Our target was a helix-turn-helix domain protein from Rhodobacterales: MGHQTQPIAVRDTTAAKMLDLPATEFHKLVNAGALPKPCNLGHHVRWRVSDIQAILDGHAARPSEDFEL

We started from this antibody Fv, numbered sequentially along each chain: VH: QVQLVESGGGVVRPGRSLRLSCAASGFTFSSHAMNWVRQAPGKGLEWVAYISQYGNSKYYRDSVKGRFTISRDDSKNTLYLQMNSLRTEDTAVYYCARQPPSEEDDDYDLYGLEVWGLGTTVTVSS VL: DIVMTQSPLSLSVTPGEPASISCRSSQSLLDSNGDNYLDWYLQKPGHSPQLLIYLASNRFSGVPDRFSGSGSGTEYTLKISRVEAEDVGVYYCMQTSAFPDTFGQGTKLEIK

The two are predicted to dock like this:
Amino acid sequence: MGHQTQPIAVRDTTAAKMLDLPATEFHKLVNAGALPKPCNLGHHVRWRVSDIQAILDGHAARPSEDFEL
Amino acid sequence: QVQLVESGGGVVRPGRSLRLSCAASGFTFSSHAMNWVRQAPGKGLEWVAYISQYGNSKYYRDSVKGRFTISRDDSKNTLYLQMNSLRTEDTAVYYCARQPPSEEDDDYDLYGLEVWGLGTTVTVSS
Amino acid sequence: DIVMTQSPLSLSVTPGEPASISCRSSQSLLDSNGDNYLDWYLQKPGHSPQLLIYLASNRFSGVPDRFSGSGSGTEYTLKISRVEAEDVGVYYCMQTSAFPDTFGQGTKLEIK
Repeated sequence: MGHQTQPIAVRDTTAAKMLDLPATEFHKLVNAGALPKPCNLGHHVRWRVSDIQAILDGHAARPSEDFEL
Repeated sequence: QVQLVESGGGVVRPGRSLRLSCAASGFTFSSHAMNWVRQAPGKGLEWVAYISQYGNSKYYRDSVKGRFTISRDDSKNTLYLQMNSLRTEDTAVYYCARQPPSEEDDDYDLYGLEVWGLGTTVTVSS
Repeated sequence: DIVMTQSPLSLSVTPGEPASISCRSSQSLLDSNGDNYLDWYLQKPGHSPQLLIYLASNRFSGVPDRFSGSGSGTEYTLKISRVEAEDVGVYYCMQTSAFPDTFGQGTKLEIK
């Protein structure tokens, strides 16, 4: 059986679901600095999964950055 | 009542600066990405700039990049456009516009400009 | 930049008759998720623009059901099944597939 590839960056609703949070609470925590800010891939706003995991592990999240395409 | 009201337009000579403001009311301003769109007299719509909900991502049309700066102050429910080194081709009505929040149980991204301000007029002439 | 080309640029319609406006993009607006990042706006004379259709085919809240959008990839159509006097204005398509966001030239709709 093949290994299923997991996404390395996710949208807000997916990130909230991965944390078992309502989307409104997820956004409150981002605004409060308790969760990392996202990056933009064009109009797409995405969170790096590694940044979310680093916060949960007690590590500082890396700064968000936009990708110019 | 959801409302966006622009101000700060005026008549200026080329090379001067103006700062536009967009006052938001009737909704949670901090939940929305915001845009500026302009319309030259008798012409079509032209997108100018975008700022993300969190203020950390900004995009500009090429003709204004380096001269215009979009910013937001969520404590004042206000969007800004700082316009430096104005040119005659910047003459237009400037609208601010709100994107929808992405908090819904929705499988797709939405980027439509769902609420528009009343517009403020900028005239750059010799 | 993605170029958006509207046709016709102007049309004159008898009240109660249908109208159709086309919008073509210089590259596909279709995302890998099957979404088409194309919106339609109406600007009535003397007013700010208003959103009619988002993601090619979804009516925005409060938009009458006589308005419908269709299309995919590079070809999109706005249809009005029965034009009313209040539909007068300039119609714009806009893509949000890639920055910079770009509008079509506009289509002026008039009543005969």

The site ran from a target helix bearing His27 to strands and loops carrying Asn40, His43, His44 and Arg46, and also took in Arg11. Throughout, residues without a heavy-chain or light-chain label belong to the target. However plausible, all the structures and binding effects were computed, never measured.

## Candidate 1

Where heavy-chain Asp106Tyr and light-chain Phe99His/Asp101His were made, predicted affinity fell steeply. Light-chain Phe99 had rested against Gly42 and His43, and light-chain Asp101 had hydrogen-bonded to His43, while heavy-chain Asp106 only grazed the target. No reliable pose emerged, so a weakened hold on His43 was only an inference.

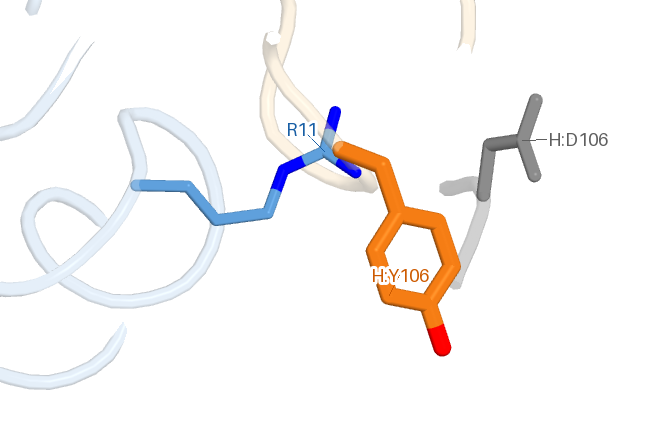
Heavy-chain Asp106Tyr near Arg11, overlaid on the parent's pose, with the old side chain gray, the new orange and target residues blue. The close-ups each come from a single predicted structure, whose polar contacts are dashed; some don't hold up in repeat predictions, and the text doesn't count them.

## Candidate 2

Next we modeled heavy-chain Tyr50Asn/Tyr59His/Tyr111His, which appeared to impair binding severely. These tyrosines had covered Asn40, His43, His44 and Asp66. Smaller, more polar replacements may have sacrificed that packing, though their placement was uncertain.

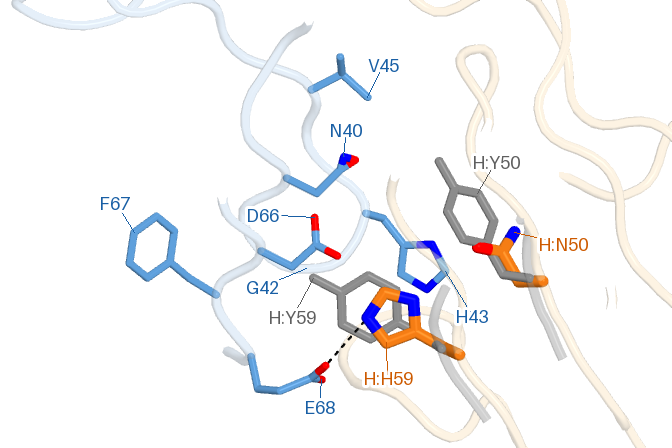
Heavy-chain Tyr50Asn/Tyr59His near Asn40, His43 and Asp66.

## Candidate 3

Heavy-chain Tyr54Ile/Ser102His/Asp109Lys was predicted to be strongly affinity-reducing. Heavy-chain Tyr54 had hydrogen-bonded to His27, and heavy-chain Asp109 had formed salt bridges with Arg11 and Arg46. Those arginines would plausibly repel lysine, but we had no dependable structure and could not separate the substitutions.

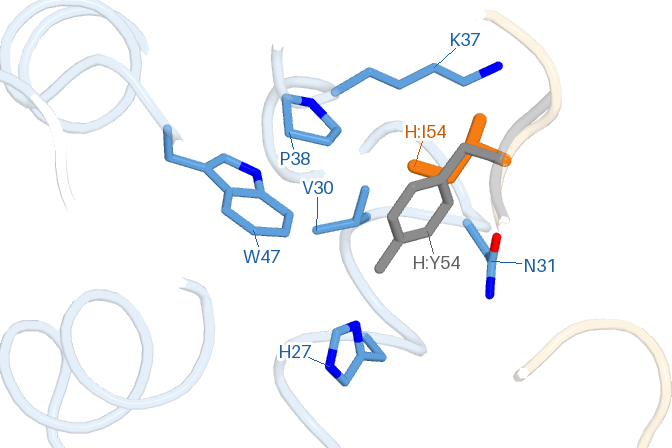
Heavy-chain Tyr54Ile overlaid on the parent's pose among His27, Val30, Pro38 and Trp47.

## Candidate 4

With heavy-chain Tyr108Gln and light-chain Tyr37His/Asp101Thr, computed affinity dropped. Heavy-chain Tyr108 had bonded to Arg11 through its backbone, which glutamine could also do, and light-chain Tyr37 hardly reached His44. That made the light-chain Asp101 bond to His43 a suspect, although the new pose was unresolved.

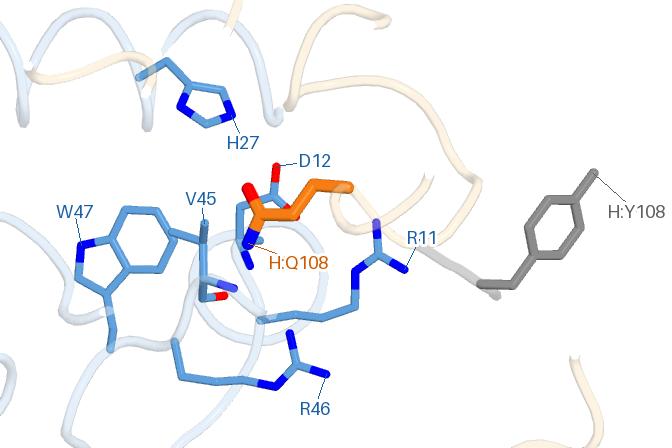
Heavy-chain Tyr108Gln overlaid on the parent's pose near Arg11 and Arg46.

## Candidate 5

In the model, heavy-chain Gln53Arg/Ser102Arg with light-chain Phe99Ile appeared to weaken binding. Both heavy-chain positions had only skimmed the target. Positive charge near Arg11 or loss of the ring against His43 might have been responsible, but no trustworthy pose settled the matter.

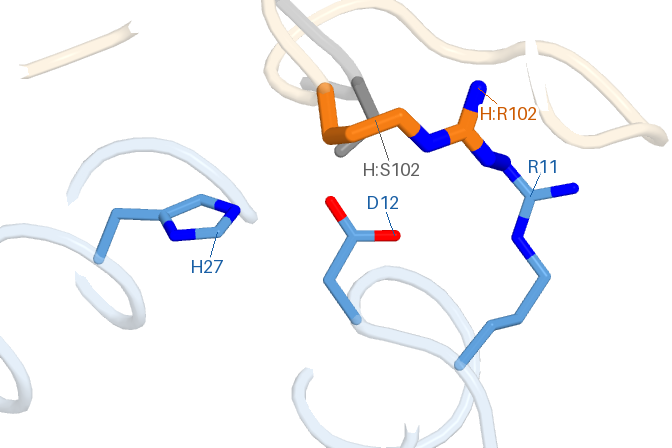
Heavy-chain Ser102Arg beside Arg11, Asp12 and His27.

## Candidate 6

Heavy-chain Tyr108Lys alone was predicted to be about affinity-neutral. The backbone hydrogen bond to Arg11 faded to a glancing contact, and the aromatic ring seemed dispensable. The starting design remained the parent sequence.

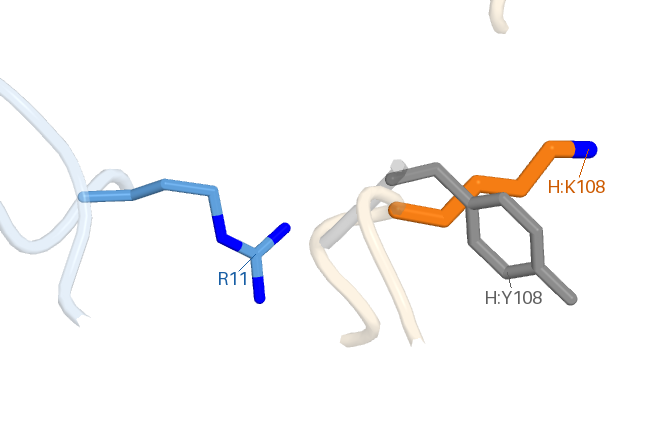
Heavy-chain Tyr108Lys beside Arg11.

## Candidate 7

Where heavy-chain Ser31Tyr/Tyr59Arg/Glu103Trp was introduced, predicted affinity climbed, and this became the parent sequence. The glutamate had packed against His27 alone, whereas tryptophan spread over Ala23, Thr24 and His27, a helical surface plausibly suited to a broad ring.

The arginine traded packing against Asn40 and Asp66 for a salt bridge with Asp66, a bond to the Phe67 backbone and contact with Glu68. The new tyrosine just brushed Thr24. No single substitution could take the credit.

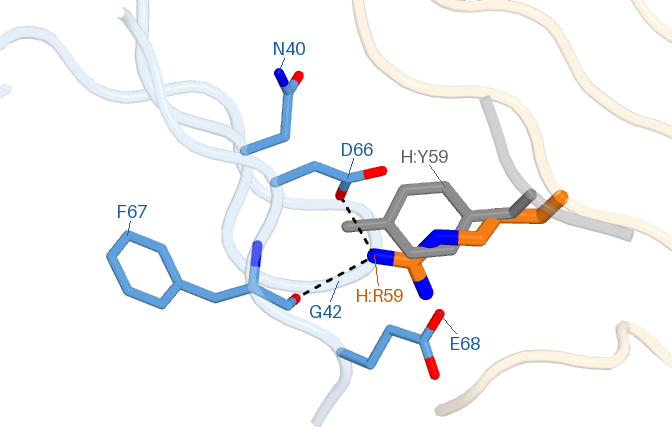
Heavy-chain Tyr59Arg with Asn40, Asp66, Phe67 and Glu68.

## Candidate 8

We then modeled light-chain Phe99Lys alone, and it appeared to impair binding greatly. The phenyl ring had lain against Gly42 and His43. Although the complex could not be placed reliably, a flexible, charged side chain was probably a poor substitute for that flat surface.

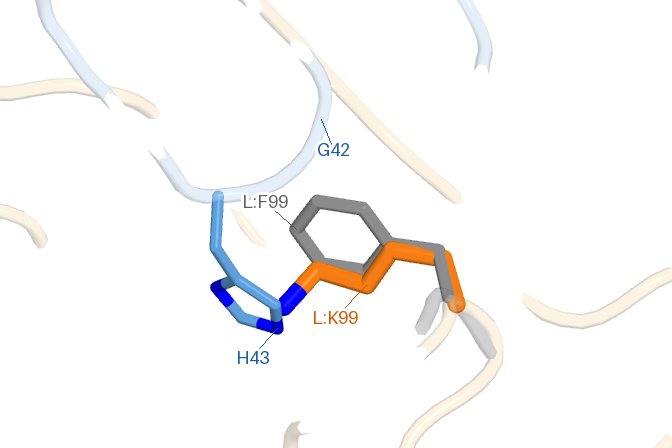
Light-chain Phe99Lys overlaid on the parent's pose beside Gly42 and His43.

## Candidate 9

Heavy-chain Arg59Tyr/Tyr108Lys/Tyr111Phe was computed to be affinity-enhancing and became the parent sequence. The restored tyrosine gave up the Asp66 salt bridge and returned to Asn40, while lysine kept the backbone bond to Arg11.

Phenylalanine still packed against His43 and His44 without tyrosine's hydrogen bonds, suggesting that the ring mattered more than the hydroxyl. The source of the gain remained unclear.

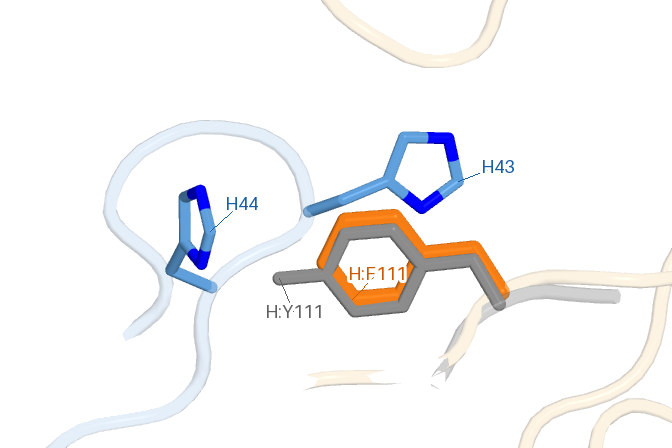
Heavy-chain Tyr111Phe against His43 and His44.

## Candidate 10

With heavy-chain Ser102Asn/Asp109Phe and light-chain Asp31Ile, expected affinity plunged. Phenylalanine touched Arg11, His44 and Arg46 but could not reproduce aspartate's salt bridges. Asparagine lost serine's hydrogen bonds to Arg11 and Asp12, and neighboring backbone bonds disappeared too. Isoleucine's new packing against His44 apparently could not offset the damage to this polar network.

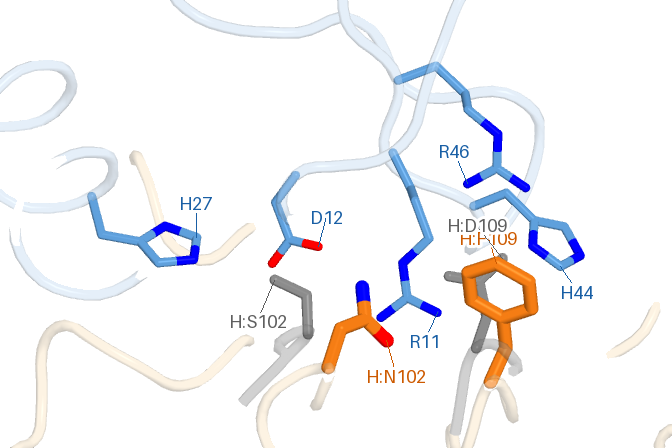
Heavy-chain Ser102Asn/Asp109Phe with Arg11, Asp12, His44 and Arg46.

## Candidate 11

Modeled alone, heavy-chain Tyr59Pro appeared to enhance binding, giving a new parent sequence. Tyrosine had leaned on Asn40, yet proline made no lasting target contact. Asn40 gained a hydrogen bond with heavy-chain Asn56 and lost those with heavy-chain Tyr50 and heavy-chain Ser57. The contacts did not explain the gain, though proline may have favorably restrained the backbone.

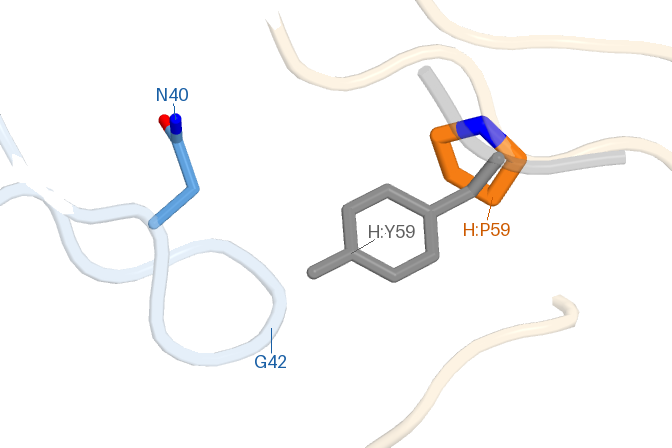
Heavy-chain Tyr59Pro near Asn40 and Gly42.

## Candidate 12

Heavy-chain Gln53Ser/Ser57Thr with light-chain Thr96Tyr was predicted to be sharply affinity-reducing. The new threonine added a hydrogen bond to Asn40, and the other positions stayed marginal. Heavy-chain Asn56 lost its bond to Asn40, and heavy-chain Asp106 its backbone bond to Thr13. Other bonds formed, however, so the contacts poorly explained so large a decline.

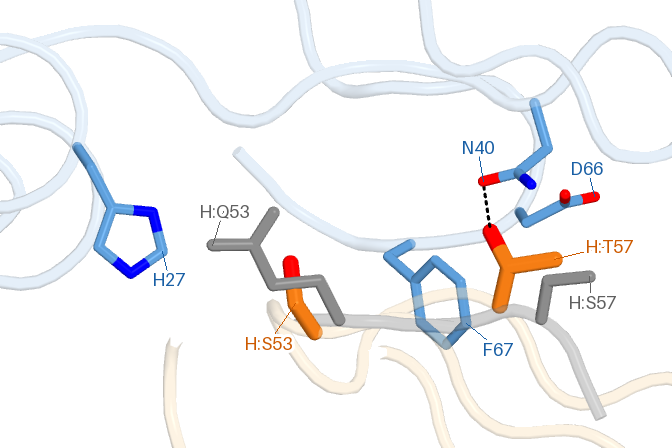
Heavy-chain Gln53Ser/Ser57Thr near His27 and Asn40.

## Candidate 13

Where heavy-chain Tyr54Phe/Phe111Trp and light-chain Phe99Tyr were combined, computed affinity fell far below that of the parent sequence. Heavy-chain Tyr54 lost the hydroxyl available to bond with His27, while both rings beside His43 grew. Lost bonding or crowding could have contributed, but no convincing pose was obtained.

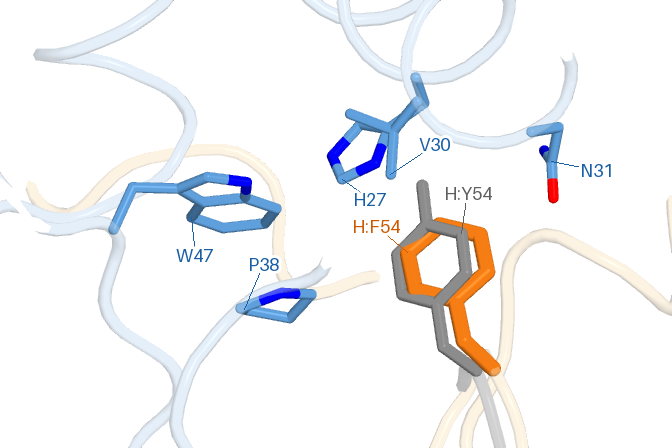
Heavy-chain Tyr54Phe overlaid on the parent's pose among His27, Val30 and Trp47.

## Candidate 14

When modeled, heavy-chain Tyr54Leu/Asn56Ser/Ser102Gly appeared to weaken binding drastically. The original residues had hydrogen-bonded to His27, Pro38, Asn40, Arg11 and Asp12. Shorter side chains might have fallen out of reach, and glycine might have loosened its loop, but the resulting arrangement was uncertain.

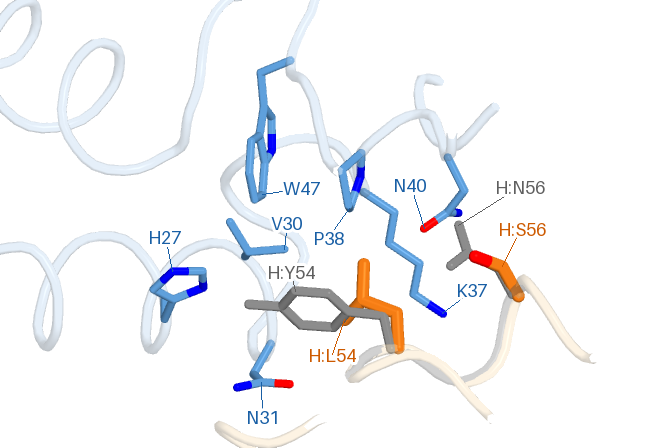
Heavy-chain Tyr54Leu/Asn56Ser overlaid on the parent's pose near His27, Pro38 and Asn40.

## Candidate 15

Heavy-chain Trp103Tyr/Lys108Gly with light-chain Phe99Trp came out as strongly affinity-reducing in the prediction. Each position kept its contacts, and tyrosine added a backbone bond to Asp12, although heavy-chain Asp106 lost its bond to Thr13. That explained little, leaving glycine's flexibility or altered ring fit as possibilities.

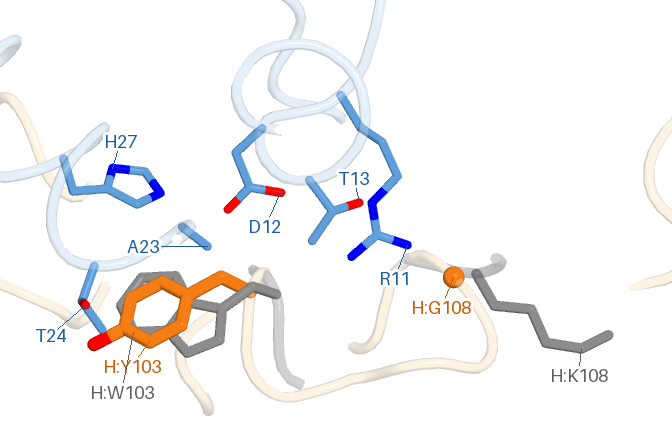
Heavy-chain Trp103Tyr/Lys108Gly with Arg11, Ala23, Thr24 and His27.

## The design and its target

The best design overall was candidate 11: VH: QVQLVESGGGVVRPGRSLRLSCAASGFTFSYHAMNWVRQAPGKGLEWVAYISQYGNSKPYRDSVKGRFTISRDDSKNTLYLQMNSLRTEDTAVYYCARQPPSWEDDDKDLFGLEVWGLGTTVTVSS VL: DIVMTQSPLSLSVTPGEPASISCRSSQSLLDSNGDNYLDWYLQKPGHSPQLLIYLASNRFSGVPDRFSGSGSGTEYTLKISRVEAEDVGVYYCMQTSAFPDTFGQGTKLEIK

It carried heavy-chain Ser31Tyr/Tyr59Pro/Glu103Trp/Tyr108Lys/Tyr111Phe and was predicted to bind far better than the start, with moderate confidence in its interface.

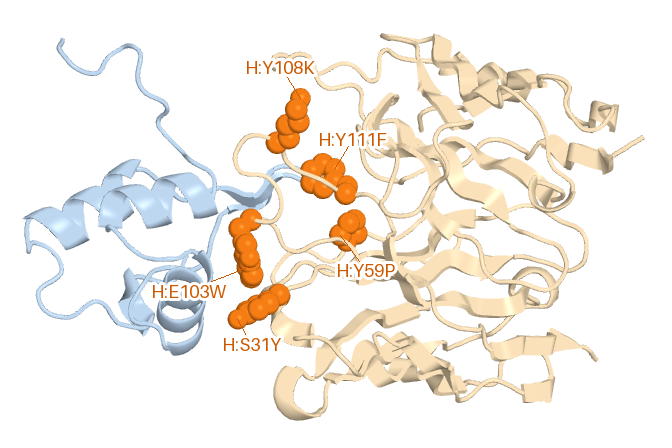
The final complex, with the target pale blue, the antibody pale orange and side chains differing from the start as orange spheres.

So what did this target want? Along its helix, the predictions favored broad aromatics: heavy-chain Trp103 over Ala23, Thr24 and His27, and heavy-chain Tyr54 bonding to His27 while nestled among Val30, Asn31, Pro38 and Trp47. Around His43 they favored the plain rings of light-chain Phe99 and heavy-chain Phe111, alongside heavy-chain Tyr50 and hydrogen-bonding light-chain Asp101.

Elsewhere they favored polar partners: acidic heavy-chain Asp109 for Arg11 and Arg46, small heavy-chain Ser102 for Asp12, and heavy-chain Asn56 for Pro38 and Asn40. Heavy-chain position 59 did better with proline than tyrosine, and heavy-chain position 108 tolerated lysine.

The clearest thing to avoid was lysine at light-chain position 99. Replacing heavy-chain Tyr54 or heavy-chain Asp109 also accompanied large predicted losses, but always alongside other substitutions, so those warnings were less certain.